# Substitutions in an antibody Fv directed against a Paraburkholderia DUF1488 family protein

The target was a DUF1488 family protein from Paraburkholderia, possibly a single domain of it: MEAIIEETISEEAPRVLPDKSGVAFCITSGKTSADCVVSIRALEDWFWLPRGADTARVLTTFSDGYGRIRAVAERRVRASSGQHVYLKTDDFRSRG

The starting Fv, numbered sequentially along its heavy (H:) and light (L:) chains, was: VH: EVQLQQSGPELVKPGASVKISCKASGYLSSFVQNNWMKQSPEKSLEWIGEINPKTGKTTDNQKFKAKATLTVDKSSSTAYMQLKSLTSEDSAVYYCARVLLLYWGQGTSVTVSS VL: DIVLTQSPASLAVSLGQRATISCRASESVDSDGVSELQWYQQKPGQPPKVLIYAGDDLQSGVPARFSGSGSGTDFSLNIHPVEEDDIAMYFCQQGKKKPLTFGGGTKLEIK

Co-folded model of the target and the binder:
């Protein structure tokens, strides 16, 4: 049984967007890579980010929530043929 | 600061080729996909394709497969698009974009005239 | 390919009134309950600027008088109240399926 080996990609190097509207990151899902953004509002609403937080706090919040953020992003990538995924607040409302 | 900087305008003759550059600065250089769009006068935007700046892997719109070749220089974070066998129908403004088409270059005007 | 049809192609609206732009997709652009549809504004000589992500999610820094609605195949961009700064072209764009596609555009003018 041969697993599909993904290249090392910048999954570990998220970036806060210059206008601070969200955090940009990339993921690998199967044989494809996808550019993703999670909105700052989603981090505030579902991951306890304080309003007006600085870049360091945003990245810490993203890192702490990464497992759930990535899972939602992967679901979206697998549900479409697109490689552009924008995660907004409503993408997390079904958490249970 | 300019985040995606494209090469300047091109005025060329039919049958020629041009190579348009798009240089990502700073944090944008790490992103997976560089996208290219065409906007001809009085027409909507058309997606030409995308290239992964790290691997050079492309996904092309079949409509542009014979017209456009996407490449990348990994060391400079610069994506390139070569347009070949130019005709007047290729006269347009060409854009690069990254991050879910959130960040766009300033555009490169290509004018093909006889 | 997913075809996006915008209407109207041109729209003239008095200052302070409402502008409504429609975008219809040839097939659903929804992915797991989320619409993969964006709205852009483009002023002459400038690249497009994103206004709305995912059908109805307002981009940071965009005035609240812009709003998006719809799902599946039918989407609308609303501008209320219309201001002079809103004179521009507006495009919808789907990200559900490659090739990525754009609507034909709607030109907004002030009466």
């Amino acid at each position: 049984m041969e697993a599909i080996i993904e290249e090392t990609i910048s999954e570990e190097a998220p970036r806060v967007l210059p206008d601070k509207s969200g955090v940009a990151f990339c993921i690998t899902s199967g044989k494809t890579s996808a550019d993703c953004v999670v909105s700052i509002r989603a981090l505030e609403d579902w991951f306890w980010l304080p309003r007006g937080a600085d870049t360091a706090r945003v990245l810490t919040t993203f890192s702490d929530g990464y497992g759930r953020i990535r899972a939602v992003a992967e679901r979206r990538v697998r549900a479409s043929s697109g490689q552009h995924v924008y995660l907004k607040t409503d993408d997390f409302r079904s958490r249970g | 600061e300019v985040q995606l900087q494209q090469s300047g305008p091109e005025l060329v003759k039919p049958g020629a080729s041009v190579k348009i550059s798009c240089k990502a600065s700073g944090y944008l250089s790490s992103f997976v996909q560089n996208n290219w769009m065409k906007q001809s006068p009085e027409k909507s935007l058309e997606w030409i394709g995308e290239i992964n700046p790290k691997t050079g892997k492309t996904t092309d719109n079949q409509k542009f497969k014979a017209k456009a070749t996407l490449t990348v220089d990994k060391s400079s974070s610069t994506a390139y698009m070569q347009l070949k066998s130019l005709t007047s129908e290729d006269s347009a403004v060409y854009y690069c974009a990254r991050v879910l088409l959130l960040y766009w270059g300033q555009g490169t005007s290509v004018t093909v005239s006889s | 390919d997913i075809v996006l049809t915008q209407s109207p192609a041109s729209l003239a609206v008095s200052l302070g009134q409402r502008a409504t732009i429609s975008c219809r997709a040839s097939e659903s652009v929804d992915s797991d309950g989320v619409s993969e549809l964006q709205w852009y504004q483009q002023k002459p000589g400038q690249p497009p600027k994103v206004l709305i992500y995912a059908g109805d999610d307002l981009q940071s820094g965009v005035p609240a008088r812009f709003s998006g609605s719809g799902s599946g195949t039918d989407f609308s961009l609303n501008i209320h109240p219309v201001e002079e700064d809103d004179i521009a072209m507006y495009f919808c764009q789907q990200g559900k399926k490659k090739p990525l596609t754009f609507g034909g555009g709607t030109k907004l003018e002030i009466k």

Binding was never measured, and all structures and effects described here were computed by a predictive model.

## CDR-H3, CDR-L1 and CDR-L2

The first variant, H:L100N, was predicted to impair binding. The CDR-H3 leucine had rested against D35, V37, H84 and V85 on the target's strands, whereas with asparagine the complex could not be modelled reliably. A shorter, polar side chain was probably a poor match for this partly hydrophobic surface. The starting design remained the template.

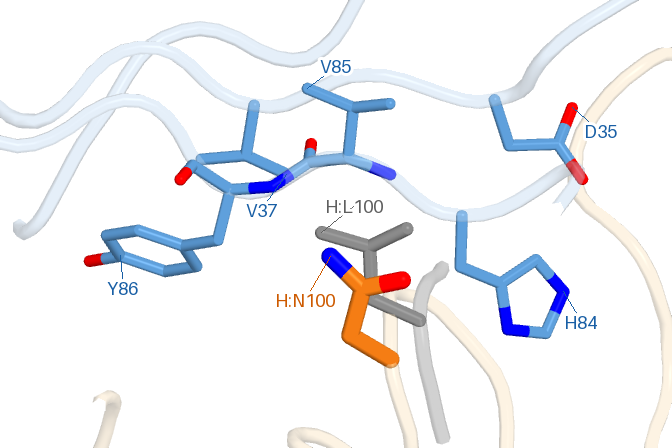
H:L100N near target D35, V37, H84, V85 and Y86, with the old side chain in gray, the new one in orange and target residues in blue. Dashes in these pictures mark polar contacts in a single prediction; the description keeps to bonds found in a majority of the models.

L:V34T, in CDR-L1, greatly improved predicted binding. Threonine preserved the valine's contact with target R76 and added a hydrogen bond to target D91. The two side chains have nearly the same shape, so the hydroxyl plausibly satisfied a polar neighbour without disturbing the fit. Elsewhere, H:E50 gained a hydrogen bond to target H84, while H:L101 and L:K98 lost contacts. This variant became the template.

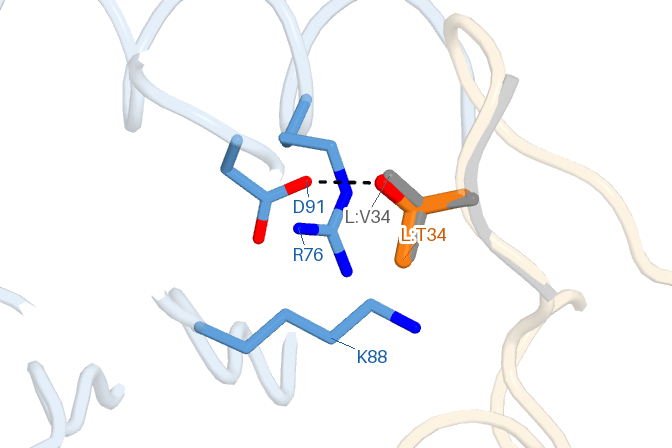
L:V34T with target R76, K88 and D91.

With L:D57I, predicted binding was sharply reduced. The CDR-L2 aspartate had hydrogen-bonded to target Y86 and lain against both Y86 and K88, but isoleucine touched only K88. Removing a hydrogen-bond acceptor, and a negative charge beside a lysine, was the likely cost.

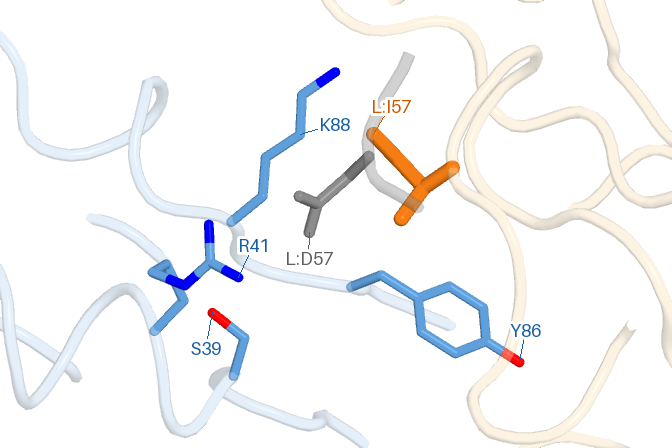
L:D57I with target S39, R41, Y86 and K88.

## The loops facing target R15 and R76

H:S30Y was predicted to impair binding severely. In the template, this CDR-H1 serine only grazed target R15. Tyrosine made fuller contact with the arginine, but the neighbouring H:F31 lost its contacts with target E12 and F25. The bulky ring may have displaced the loop, although new contacts also formed elsewhere and the size of the penalty was not readily explained.

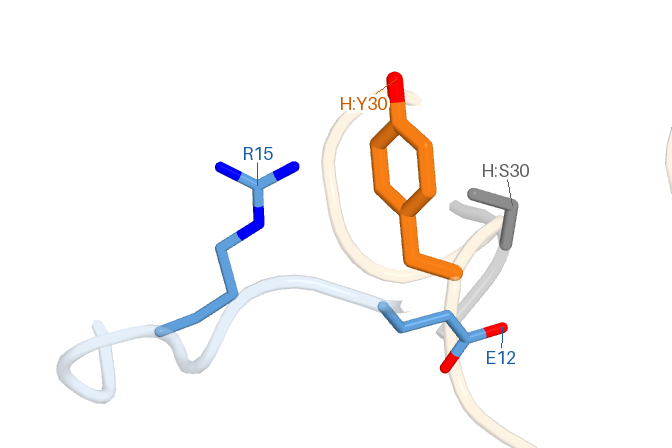
H:S30Y beside target E12 and R15.

Predicted binding also fell steeply with L:E36L in CDR-L1. The glutamate had formed a salt bridge with target R76, whereas leucine lay against target Q83. L:D32 acquired its own salt bridge to R76, but L:T34 lost touch with that arginine and L:S31 with target A79. These shifts suggested that the glutamate helped position the loop along the target helix.

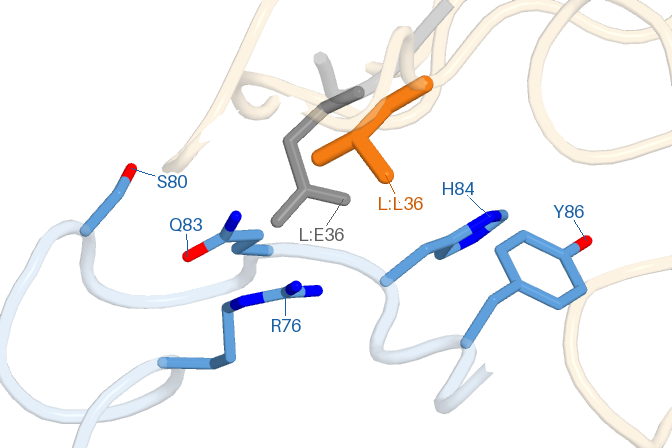
L:E36L with target R76, S80, Q83, H84 and Y86.

## The target's strands and the loop beside them

H:L100Y led to a large reduction in predicted binding. The template leucine contacted target D35, C36, V37, H84, V85 and Y86, bridging two stretches of strand. With tyrosine, no dependable arrangement of the complex emerged, perhaps because the site could not accommodate a long, rigid ring with a polar tip.

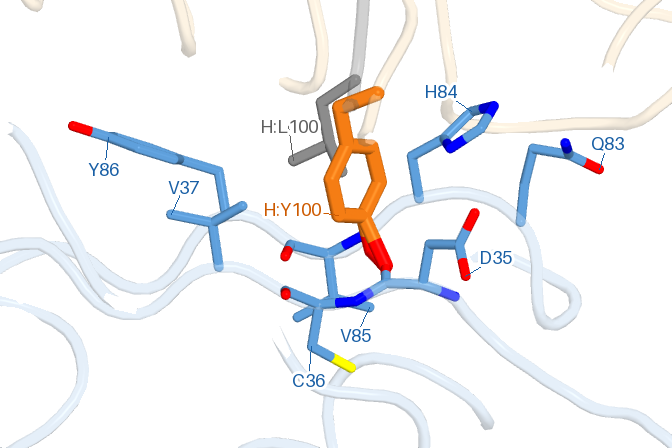
H:L100Y with target D35 to V37 and Q83 to Y86.

H:L100F was likewise predicted to impair binding markedly. Phenylalanine reached the same target residues as leucine except Y86, but H:Q33 lost its packing against target D35 and H:E50 its hydrogen bond to target H84. Together with the asparagine and tyrosine variants, this implied that hydrophobicity alone was insufficient and that leucine's size and branched shape mattered.

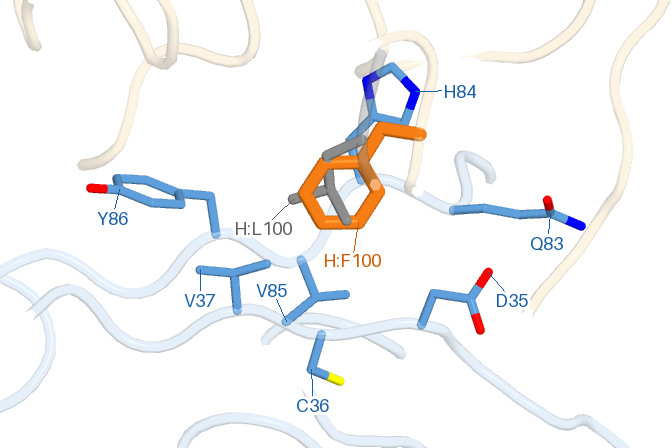
H:L100F with target D35 to V37 and Q83 to Y86.

The framework substitution L:Y53I left predicted binding essentially unchanged. Isoleucine lay against target Y86, as tyrosine had done, so a nonpolar contact seemed adequate here without an aromatic ring. The template kept its tyrosine.

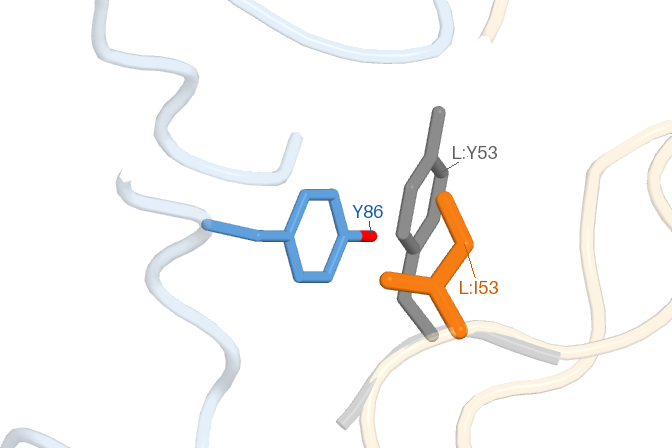
L:Y53I beside target Y86.

For L:K96S, in CDR-L3, predicted binding was much reduced. Lysine had leaned on target S80 while its main chain hydrogen-bonded to those of S81 and G82. Serine retained the G82 bond and gained a backbone-mediated bond to S80, but the S81 bond and the packing disappeared, as did the contact of L:S31 with target A79. The long side chain may have helped align the two loops.

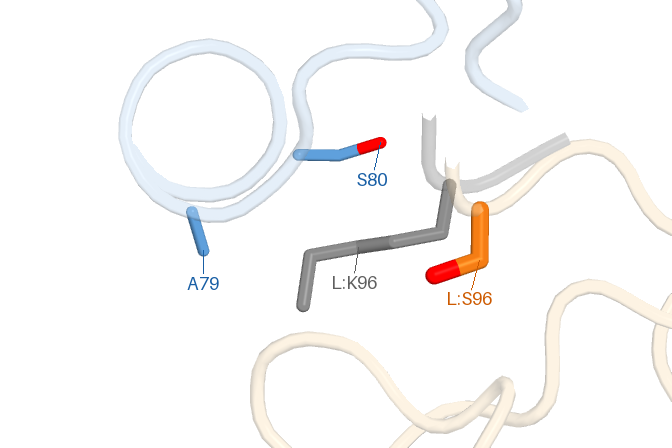
L:K96S with target A79 and S80.

H:V99F was predicted to impair binding strongly. The CDR-H3 valine had touched target L17, but the position of the phenylalanine variant on the target was too uncertain for contacts to be assigned. An aromatic ring was possibly too large for the available space.

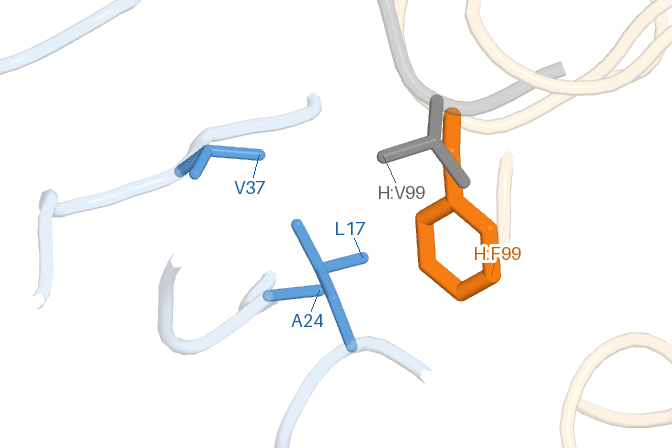
H:V99F with target L17, A24 and V37.

H:V99L improved predicted binding. Leucine exchanged the contact with target L17 for contacts with A24 and V37, both hydrophobic strand residues. Its extra reach apparently filled space that valine left open, without the bulk of phenylalanine. H:Y27 also gained contact with target R15, while H:Q33 and H:Y103 lost some packing. The substitution joined L:V34T in the template.

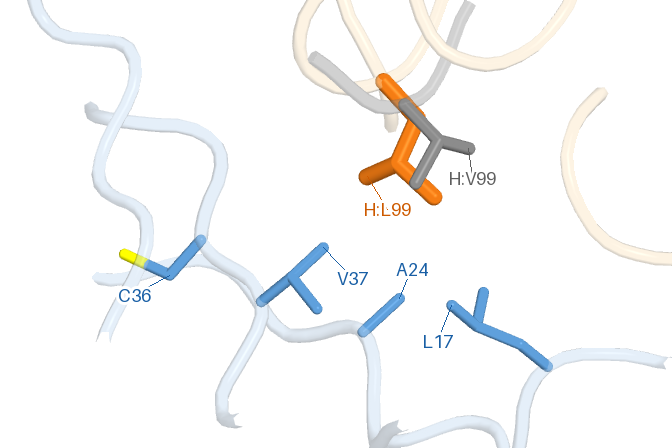
H:V99L with target L17, A24, C36 and V37.

## The surfaces around target D35, H84 and L17

Predicted binding was about the same with H:Q33N in CDR-H1. Both amides kept a backbone hydrogen bond to target D35. Asparagine also bonded to the main chain of target Q83 and touched Q83 and H84, but L:K96 and L:K98 lost their contacts with target G82. Gains and losses may have cancelled, and glutamine was retained.

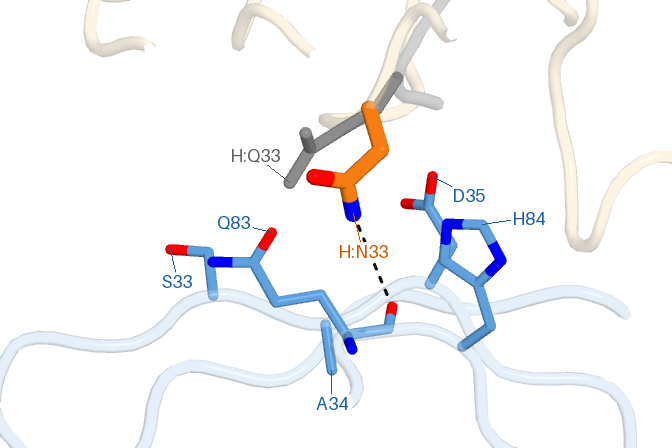
H:Q33N with target S33, A34, D35, Q83 and H84.

H:F31I, in the same loop, made no appreciable difference to predicted binding. Phenylalanine had contacted target E12, R15, A24 and F25, whereas isoleucine reached only E12 and R15. The ring's additional contacts therefore seemed to contribute little. The template was not altered.

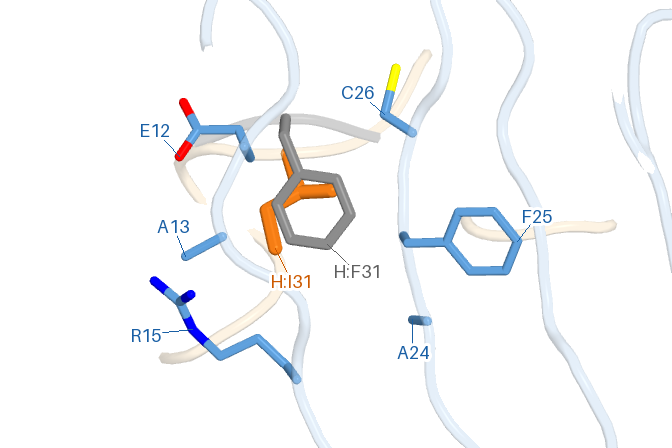
H:F31I with target E12, A13, R15, A24, F25 and C26.

A large loss of predicted binding accompanied L:G95R. This CDR-L3 glycine had made only marginal contact with target S80 and G82. Arginine reached target Q83, but H:L100 lost contact with target C36 and V37, and L:D32 lost a backbone hydrogen bond to target R95. Introducing a long side chain probably shifted the Fv away from its seat on the strands.

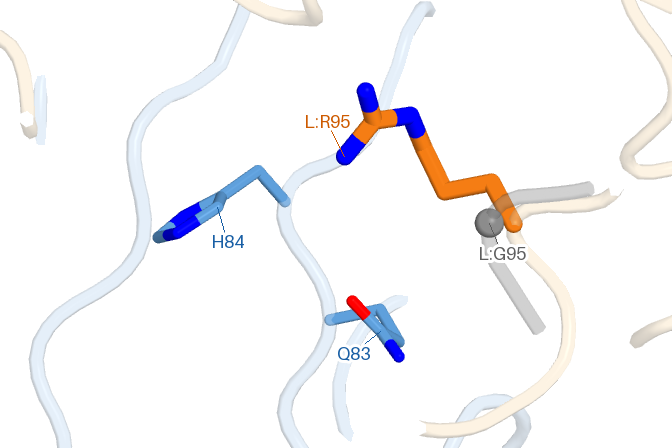
L:G95R beside target Q83 and H84.

H:E50V, in CDR-H2, had no clear effect on predicted binding. Glutamate scarcely reached target H84 in this template, and valine made no persistent target contact, so little was directly at stake. Elsewhere, the salt bridge from L:E36 to target R76 disappeared while L:T34 gained a hydrogen bond to that arginine, possibly in compensation. The variant was not adopted.

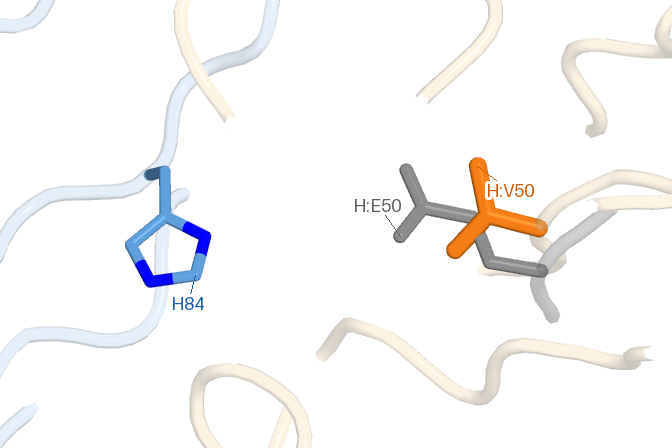
H:E50V beside target H84.

The double substitution H:S29L + L:K98N was predicted to improve binding. Neither serine nor leucine at H:29, in CDR-H1, contacted the target consistently. In CDR-L3, lysine had rested against target S81 and G82, whereas asparagine formed backbone-mediated hydrogen bonds with S81 and also bonded to Q83, as suits a short amide against a polar loop.

Elsewhere, H:L28 gained contact with target L17 and H:Q33 bonded to the main chain of target S33, while H:F31 and L:K96 lost contacts. An indirect effect of H:S29L on its loop was therefore possible, and neither substitution could be credited alone. Both entered the template.

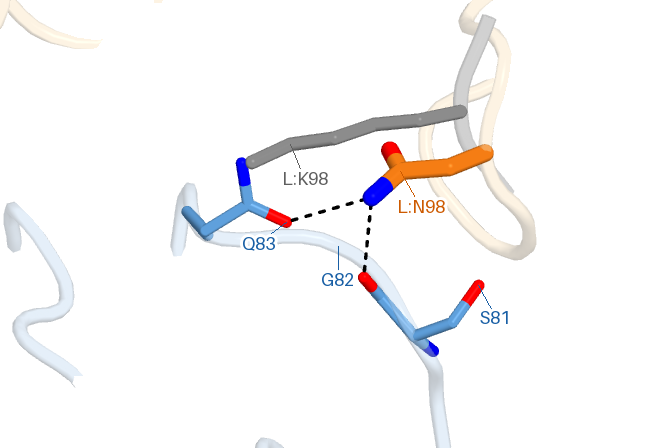
L:K98N with target S81, G82 and Q83.

H:L102S greatly reduced predicted binding. The CDR-H3 leucine only brushed target L17, and serine had no lasting target contact, so the direct change hardly accounted for the result. However, H:L28 lost contact with target L17, H:Q33 with S33 and H:L100 with C36. The leucine may have supported the heavy-chain loops from within.

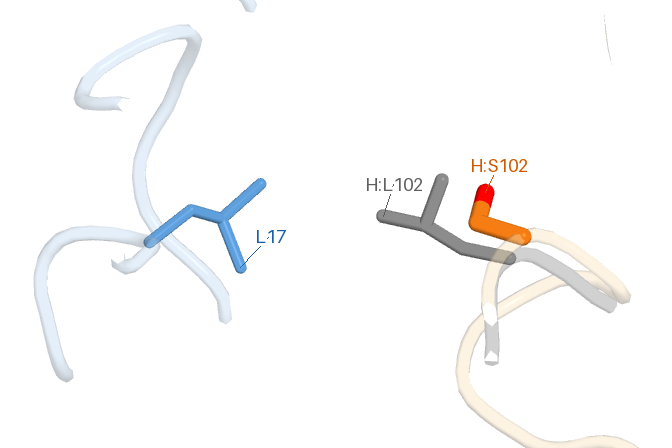
H:L102S beside target L17.

## The interface as a whole

The best design carried H:S29L + H:V99L + L:V34T + L:K98N. Its interface was modelled with confidence, and its predicted binding was greatly improved over that of the starting Fv.

Its sequence was: VH: EVQLQQSGPELVKPGASVKISCKASGYLLSFVQNNWMKQSPEKSLEWIGEINPKTGKTTDNQKFKAKATLTVDKSSSTAYMQLKSLTSEDSAVYYCARLLLLYWGQGTSVTVSS VL: DIVLTQSPASLAVSLGQRATISCRASESVDSDGTSELQWYQQKPGQPPKVLIYAGDDLQSGVPARFSGSGSGTDFSLNIHPVEEDDIAMYFCQQGKKNPLTFGGGTKLEIK

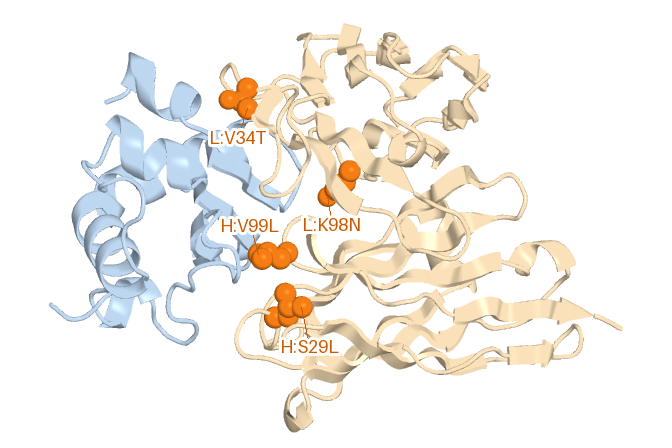
The whole final complex, with the target in pale blue, the binder in pale orange and the side chains that differ from the start as orange spheres.

On the target's strands, the predictions favored medium-sized aliphatic side chains: leucine at H:99 against target A24 and V37, and leucine at H:100 between D35 to V37 and H84 to Y86. Leucine was also preferred to serine at H:102, despite its slight direct contact.

Around this patch, they favored complementary polar groups. These were threonine at L:34 for target D91, glutamate at L:36 for R76, and aspartate at L:57 for Y86 and K88. Salt bridges from L:D32 to target R75 and R95, L:D56 to K88, and H:K54 to E11 fitted this pattern but were not tested. Against the target's S80 to Q83 loop, lysine was preferred to serine at L:96, and asparagine at L:98 was favored in combination with H:S29L. Positions H:31, H:33, H:50 and L:53 each tolerated the alternative tried.

The predictions argued against aromatic rings at H:30, H:99 and H:100, a small polar residue at H:100 or H:102, arginine in place of L:G95, and hydrophobic replacements for the acids at L:36 and L:57. Overall, they favored modest changes in reach or polarity that left the surrounding loops in place.